The target is a DUF952 domain-containing protein from Hymenobacter, possibly a single domain of it. Its site combines helical and loop residues, many of them nonpolar, and faces two helices of a 78-residue minibinder. All structures and binding effects described here are computed, and none is measured.

The target sequence is MQFYYRITEVKTWLTAQHTGFFASPDLVVTGFIHASPRHQVLTTANLYFPNESELLALEIDPVLLREAGVELELIWRGERQETFAHIFGAIPISAIRRVLELRRNAAGEFSIQTEPSG

The starting binder is QPFNFWSAMERLAEAYLRYLAQLKEAESRRAFQRFLRRTARATAETLQELEDEGDHEEAQRVLDDYVELLEEVARDLQ

Structure prediction before any mutation:
Amino acid sequence: MQFYYRITEVKTWLTAQHTGFFASPDLVVTGFIHASPRHQVLTTANLYFPNESELLALEIDPVLLREAGVELELIWRGERQETFAHIFGAIPISAIRRVLELRRNAAGEFSIQTEPSG
Amino acid sequence: QPFNFWSAMERLAEAYLRYLAQLKEAESRRAFQRFLRRTARATAETLQELEDEGDHEEAQRVLDDYVELLEEVARDLQ
């Protein structure tokens, strides 16, 4: 089973937790939300969020998404040499398994944070 | 201030979520989603064209009208 990841800002995720659904401008502009496979998360974050220092990657389960009635299509992107996901609707938070924290490292590039043990 | 396309798209996404959250039935939510899929892209294209032409007053009116339409559709689906 492969999961897909939507990169977003903290405030957008807080809104989704309050409303029960995640949406973003690309849903309106293109009709779907773009999501990345796991190994493209950091590349996507660095490419599209040059001015952000903290981001989240929402881990989306395609099975849970489909059970909620939201369609997902897989699309090969030759320029990225990778299969990406298009999600045709707002994403219910029940389809989001966990949230990865992204922060810039010393080189100024995003990295996935491990929860501190204390 | 002048119309800004990206800010308008953020406003539309937020309005969509707000109205979607009010719908109790899964079928109503799916119908609302289908409406968005049928109409939002053409609206976004119109707004982009108006911004490119510098017609910011008309762009704002089109945006406001579409937000009102989303509200009406959501209300009808309740």

Each round edits the best binder so far, called the template. Residues belong to the binder unless assigned to the target.

In the first round, the variant with phenylalanine in place of Tyr16 is predicted to bind far less avidly than the template. Both rings rest on target Leu27 from the first helix, and Gln33 even gains a hydrogen bond to the backbone of target Ala90. The hydroxyl appears to matter, although the contacts do not show why.

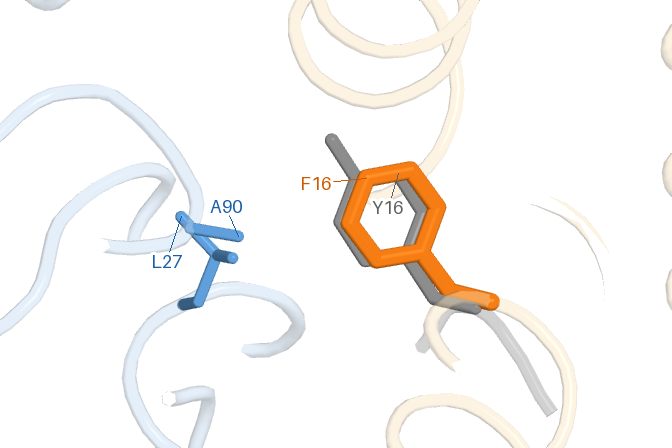
Phenylalanine (new, orange) in place of Tyr16 (old, gray), with target Leu27 and Ala90 (blue). These views use one predicted model apiece and draw its polar contacts as dashes; the description keeps to bonds found in a majority of the models.

Once valine stands in place of Phe5, modelled binding is much looser. Phe5, early in the first helix, lies against target Val29, and the variant has no reliable bound arrangement. Valine may be too short to bridge the gap, and its branching suits a helix poorly.

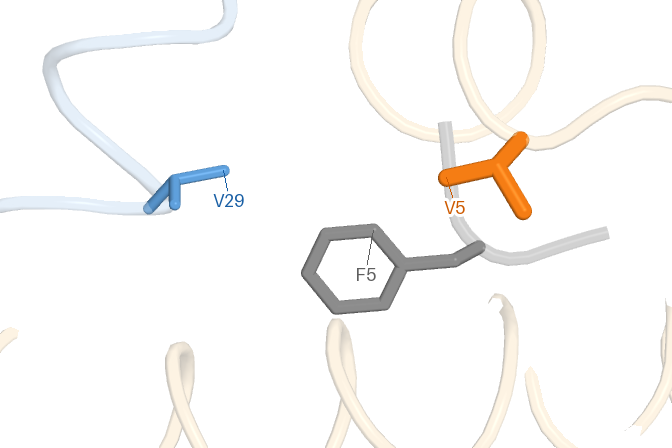
Valine in place of Phe5, with target Val29.

Introducing isoleucine in place of Leu12, histidine in place of Arg37 and valine in place of Ala40 is expected to lower binding sharply. In the template, Leu12 and Ala40 meet target Val28 from separate helices, while Arg37 forms a salt bridge with target Glu71 and leans on target Phe88. The variant cannot be placed with confidence, and no single edit can be blamed.

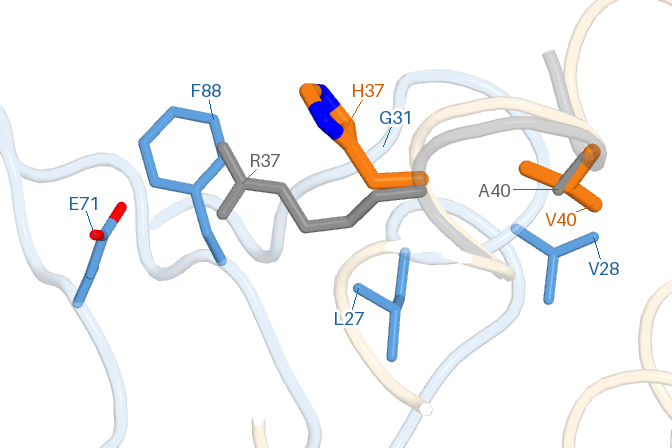
Histidine in place of Arg37 and valine in place of Ala40, with target Val28, Glu71 and Phe88.

With glycine in place of Ala21 and glutamate in place of Ala26, the binder is predicted to hold the target far less firmly. Ala21 only grazes target Thr19 and Phe21, and Ala26, in the second helix, has no lasting partner. These sparse contacts do not explain why the complex becomes uncertain.

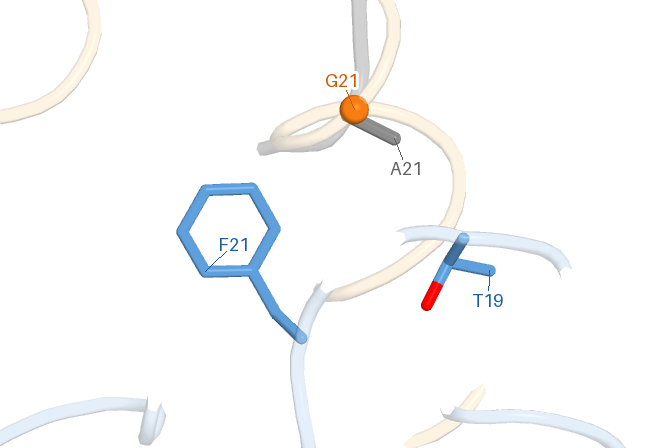
Glycine in place of Ala21, with target Thr19 and Phe21.

Once the sequence has alanine in place of Arg37 and lysine in place of Ala40, computed affinity is much lower. The binder sits differently, with Lys40 hydrogen bonding to the backbone of target Val28 and touching target Val29. These gains apparently fail to offset the rearrangement and the loss of the arginine's contacts with target Glu71 and Phe88.

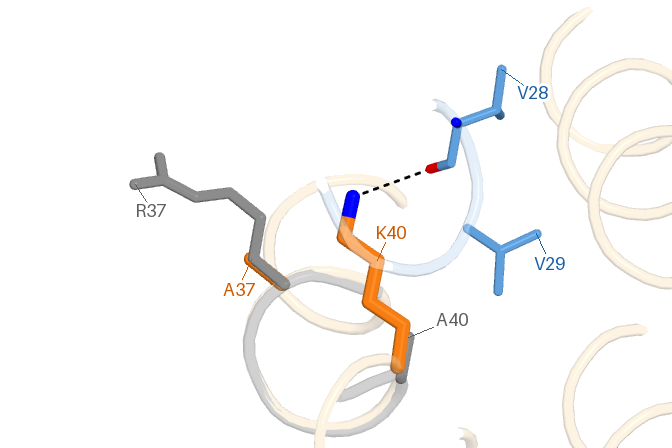
Alanine in place of Arg37 and lysine in place of Ala40, with target Val28 and Val29, the old binder overlaid on the new pose.

The variant with glutamate in place of Leu36 and tyrosine in place of Ala40 is expected to bind far less avidly. The original second-helix residues cover target Leu27 and Val28, and no convincing complex emerges after the edits. Either a charge beside this nonpolar patch or a bulky ring in an alanine's space could be responsible.

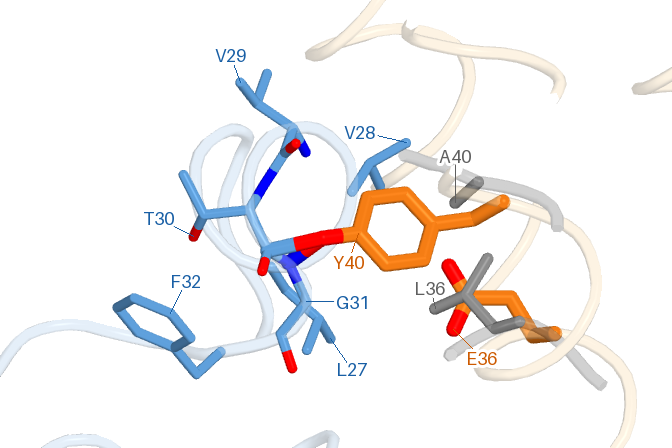
Glutamate in place of Leu36 and tyrosine in place of Ala40, with target Leu27 through Phe32.

Once the binder takes tryptophan in place of Ala13 and aspartate in place of Tyr16, it is predicted to bind much more loosely. Ala13 ordinarily sits against target Ser24 and Tyr16 against target Leu27, but the variant's placement is unresolved. Crowding at the first position and lost aromatic cover at the second are both plausible causes.

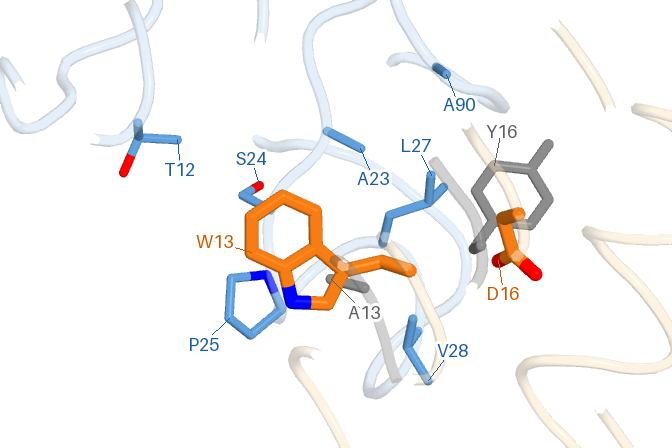
Tryptophan in place of Ala13 and aspartate in place of Tyr16, with target Ser24 and Leu27.

Introducing methionine in place of both Gln33 and Ala40 greatly lowers modelled binding. Position 33 moves from target Gly89 to target Val70, while Met40 stays on target Val28. Tyr16 gains a hydrogen bond to the backbone of target Ala90 and Arg37 a salt bridge with target Glu73, but Leu36 leaves target Leu27. Added polar contacts evidently need not mean a better fit.

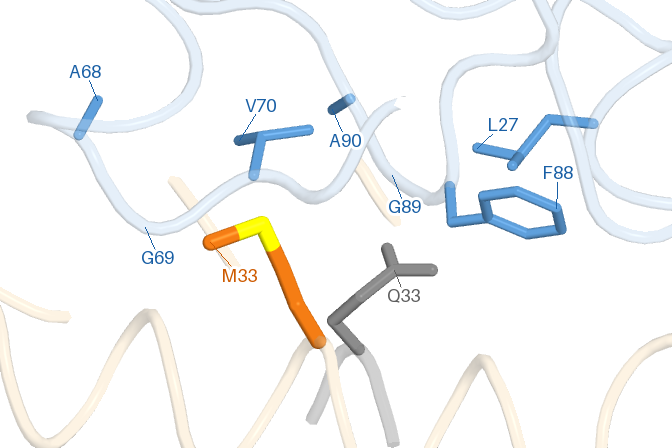
Methionine in place of Gln33, with target Val70, Gly89 and Ala90.

With glutamine in place of both Trp6 and Arg29, the binder is predicted to hold the target more firmly, and both edits enter the template. Position 6 gives up target Pro25, while position 29 stays against target Phe21. Elsewhere, Ala21 settles onto target Thr19, and Gln33 meets target Ala90 and hydrogen bonds to its backbone. The benefit may lie in this reseating, though neither edit can be credited alone.

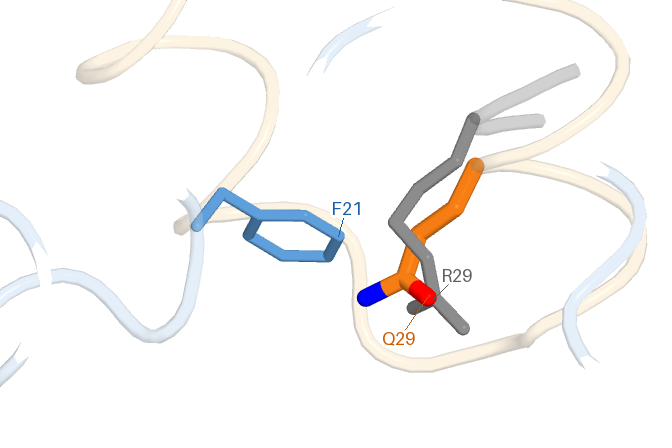
Glutamine in place of Arg29, with target Phe21.

Once lysine is in place of Leu36, computed affinity is far lower. In this template the leucine touches target Leu27 and Val28, whereas the variant finds no dependable position. The lone edit suggests that this hydrophobic patch tolerates a charged group at position 36 poorly.

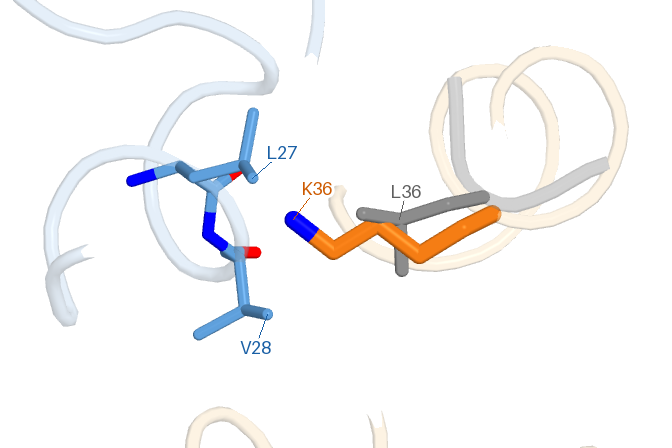
Lysine in place of Leu36, overlaid on the earlier pose, with target Leu27 and Val28.

The variant with threonine in place of Leu17 is predicted to bind more avidly and becomes the template. This first-helix position keeps target Phe21 and Ala23 and adds target Thr19. Tyr16 now reaches target Ala90, although Gln29 slips off target Phe21. A shorter side chain, branched near the backbone, may fit this surface more closely.

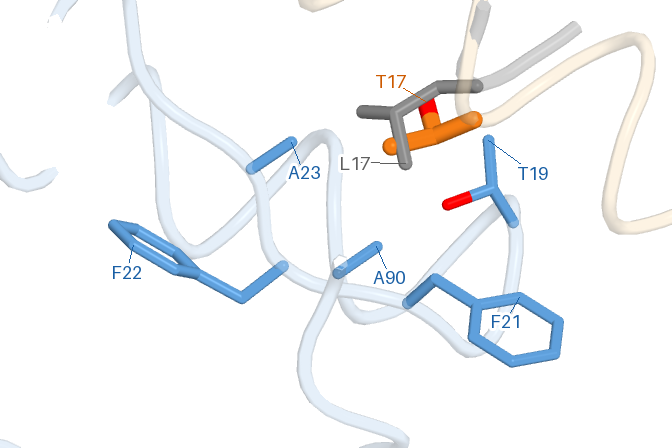
Threonine in place of Leu17, with target Thr19, Phe21 and Ala23.

Once the binder takes glycine in place of Ala21 and threonine in place of Glu25, modelled binding is tighter, and both edits are kept. Gly21 merely brushes target Thr19 and Phe21, and loop position 25 has no steady partner before or after. The effect may be indirect, since Ala13 gains target Pro25 and Gln29 regains target Phe21. The same glycine fares badly alongside Glu26, so context appears to matter.

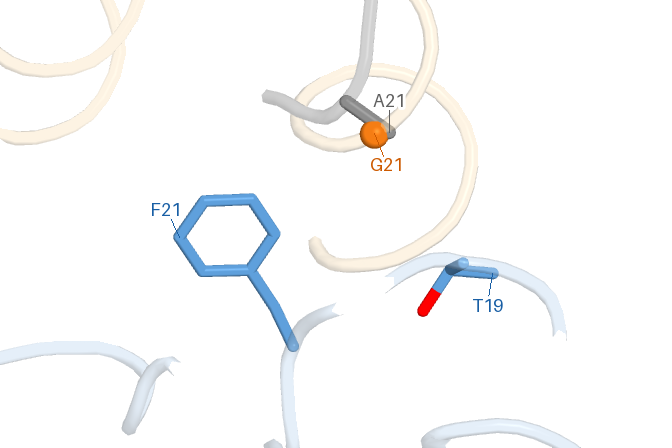
Glycine in place of Ala21, with target Thr19 and Phe21.

Introducing serine in place of Ala13 and glutamate in place of Arg18 leaves predicted binding about the same, and the template stands. Ser13 retains target Ala23 and Ser24 but loses target Pro25, while Glu18 rests on target Thr19, which the arginine only skims. These small changes may cancel, or each may matter little.

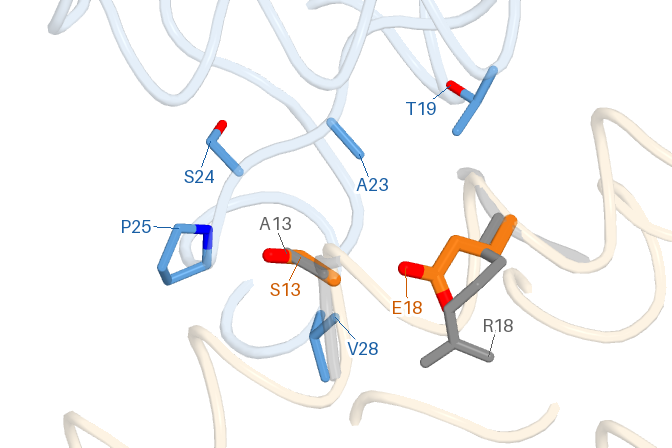
Serine in place of Ala13 and glutamate in place of Arg18, with target Thr19, Ala23, Ser24 and Pro25.

With tryptophan in place of Gln6 and asparagine in place of Thr25, the binder is expected to hold the target about as firmly, and neither edit is retained. The restored ring covers target Pro25 as Ala13 leaves it, Ala44 meets target Val28, and position 25 stays unengaged. A large aromatic at position 6 thus seems dispensable.

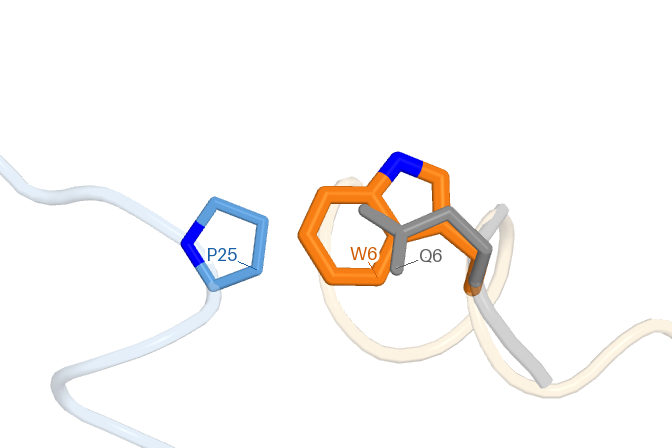
Tryptophan in place of Gln6, with target Pro25.

Once the sequence has glutamate in place of Leu12 and asparagine in place of Arg37, computed affinity is lower. Glu12 still touches target Val28 but brings a carboxylate to a nonpolar partner, and Asn37 keeps neither the salt bridge with target Glu71 nor the contact with target Phe88. Either change could account for the decline.

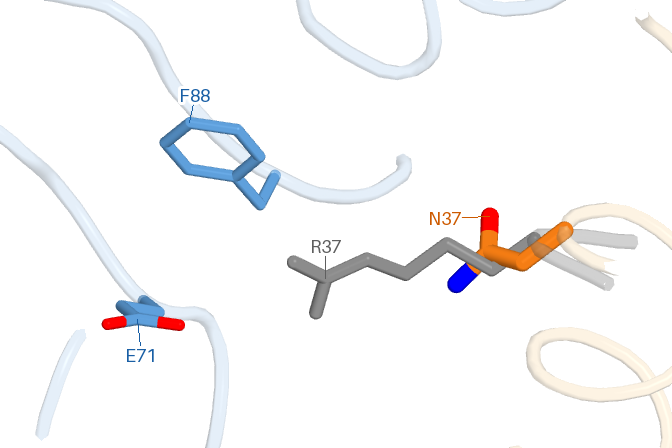
Asparagine in place of Arg37, with target Glu71 and Phe88.

The variant with methionine in place of Leu12, threonine in place of Ala40 and aspartate in place of Ala44 is predicted to bind less avidly. Met12 stays on target Val28, Thr40 hydrogen bonds to that residue's backbone, and Asp44 meets target Val29. However, Phe5 loses target Val29, and Thr17 loses target Phe21 and Ala23, suggesting that the second helix gains at the expense of the first.

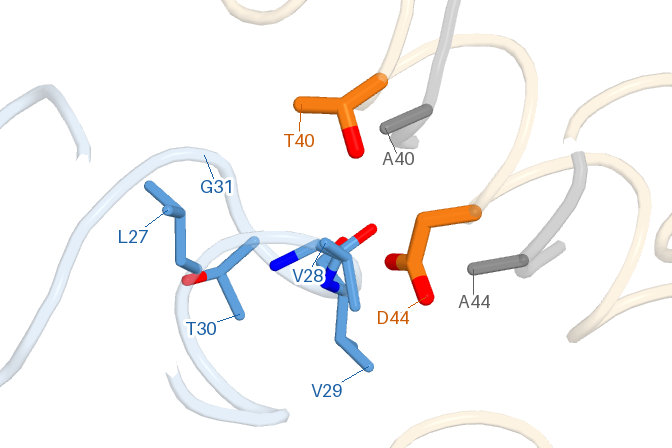
Threonine in place of Ala40 and aspartate in place of Ala44, with target Val28 and Val29.

Once the binder takes arginine in place of both Tyr16 and Glu45, modelled binding is far looser, with no well-defined complex. Tyr16 covers target Leu27, whereas Glu45 has no persistent contact. Trading the ring for a flexible, charged chain is the likelier cause, though the edits are not separated.

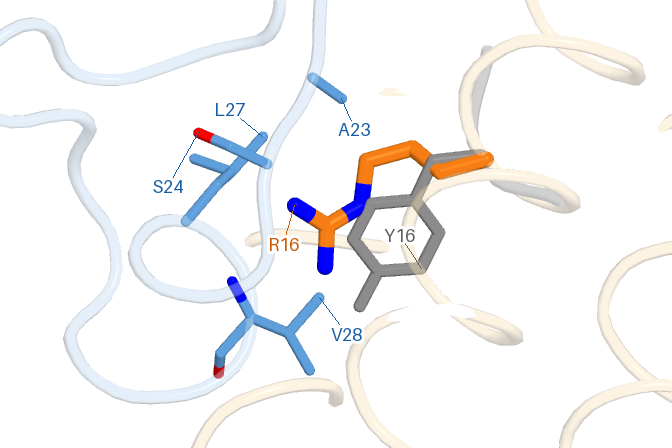
Arginine in place of Tyr16, overlaid on the earlier pose, with target Leu27 and Val28.

Introducing serine in place of Thr17, histidine in place of Gly21 and valine in place of Gln33 is expected to lower binding steeply. No trustworthy arrangement results, so explanations are tentative. Serine offers less surface to target Thr19, Phe21 and Ala23, histidine adds bulk nearby, and valine's side chain cannot hydrogen bond to target Ala90.

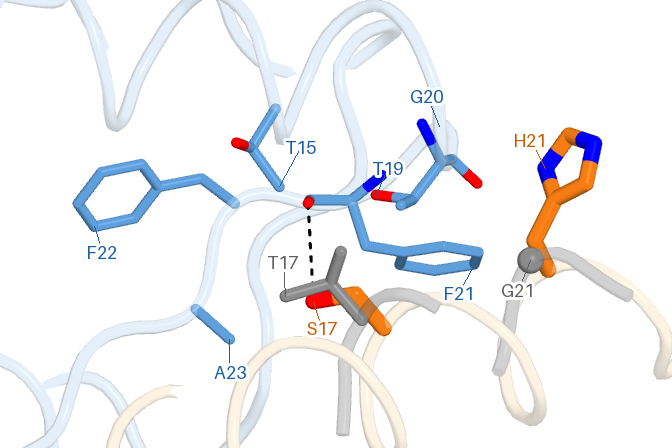
Serine in place of Thr17 and histidine in place of Gly21, with target Thr19, Phe21 and Ala23.

With valine in place of Thr17, proline in place of Lys24 and phenylalanine in place of Leu36, the binder is predicted to hold the target more firmly, and all three edits are kept. Valine, shaped like threonine, preserves the contacts with target Thr19, Phe21 and Ala23, while loop position 24 remains unengaged. Phe36 lies across target Leu27 and Val28, which the leucine no longer steadily reaches in this template. That cover may outweigh the lost hydrogen bond from Gln33 to target Ala90, although the valine or a stiffer loop could also contribute.

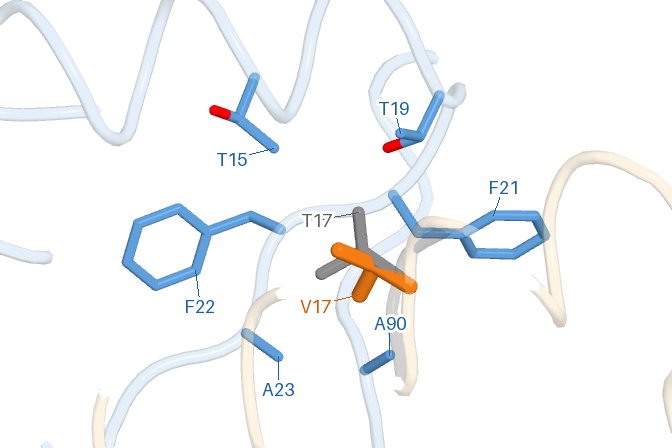
Valine in place of Thr17, with target Thr19, Phe21 and Ala23.

This last variant is the best overall, with a confidently modelled interface and far better predicted binding than the start. It carries Gln6, Val17, Gly21, Pro24, Thr25, Gln29 and Phe36, and its sequence is QPFNFQSAMERLAEAYVRYLGQLPTAESQRAFQRFFRRTARATAETLQELEDEGDHEEAQRVLDDYVELLEEVARDLQ

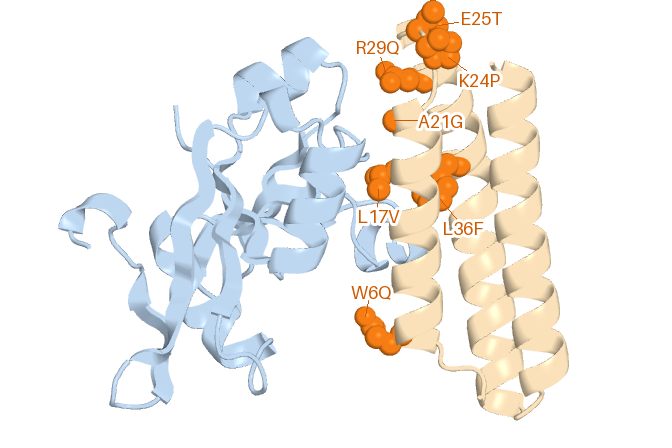
The final complex, with the target pale blue, the binder pale orange and side chains that differ from the start as orange spheres.

The predictions favor a largely nonpolar face spanning target Thr19 to Val29. On the first helix, Phe5, Met9 and Leu12 together cover target Pro25, Val28 and Val29, with Glu10 also against the proline. Position 13 suits a small residue, position 16 tyrosine against target Leu27, and position 17 a compact branched side chain such as valine or threonine. Arg18 adjoins target Thr19, Leu20 and Gln29 flank target Phe21, and position 36 suits a large hydrophobic group over target Leu27 and Val28.

The predictions disfavor valine at position 5, replacement of Tyr16 and charge at position 36. Every variant altering Leu12, Arg37 or Ala40 also fares worse, though always with several edits at once, so these residues are best retained even though the last two are not among the final contacts. New hydrogen bonds that come at the cost of existing nonpolar packing are likewise disfavored.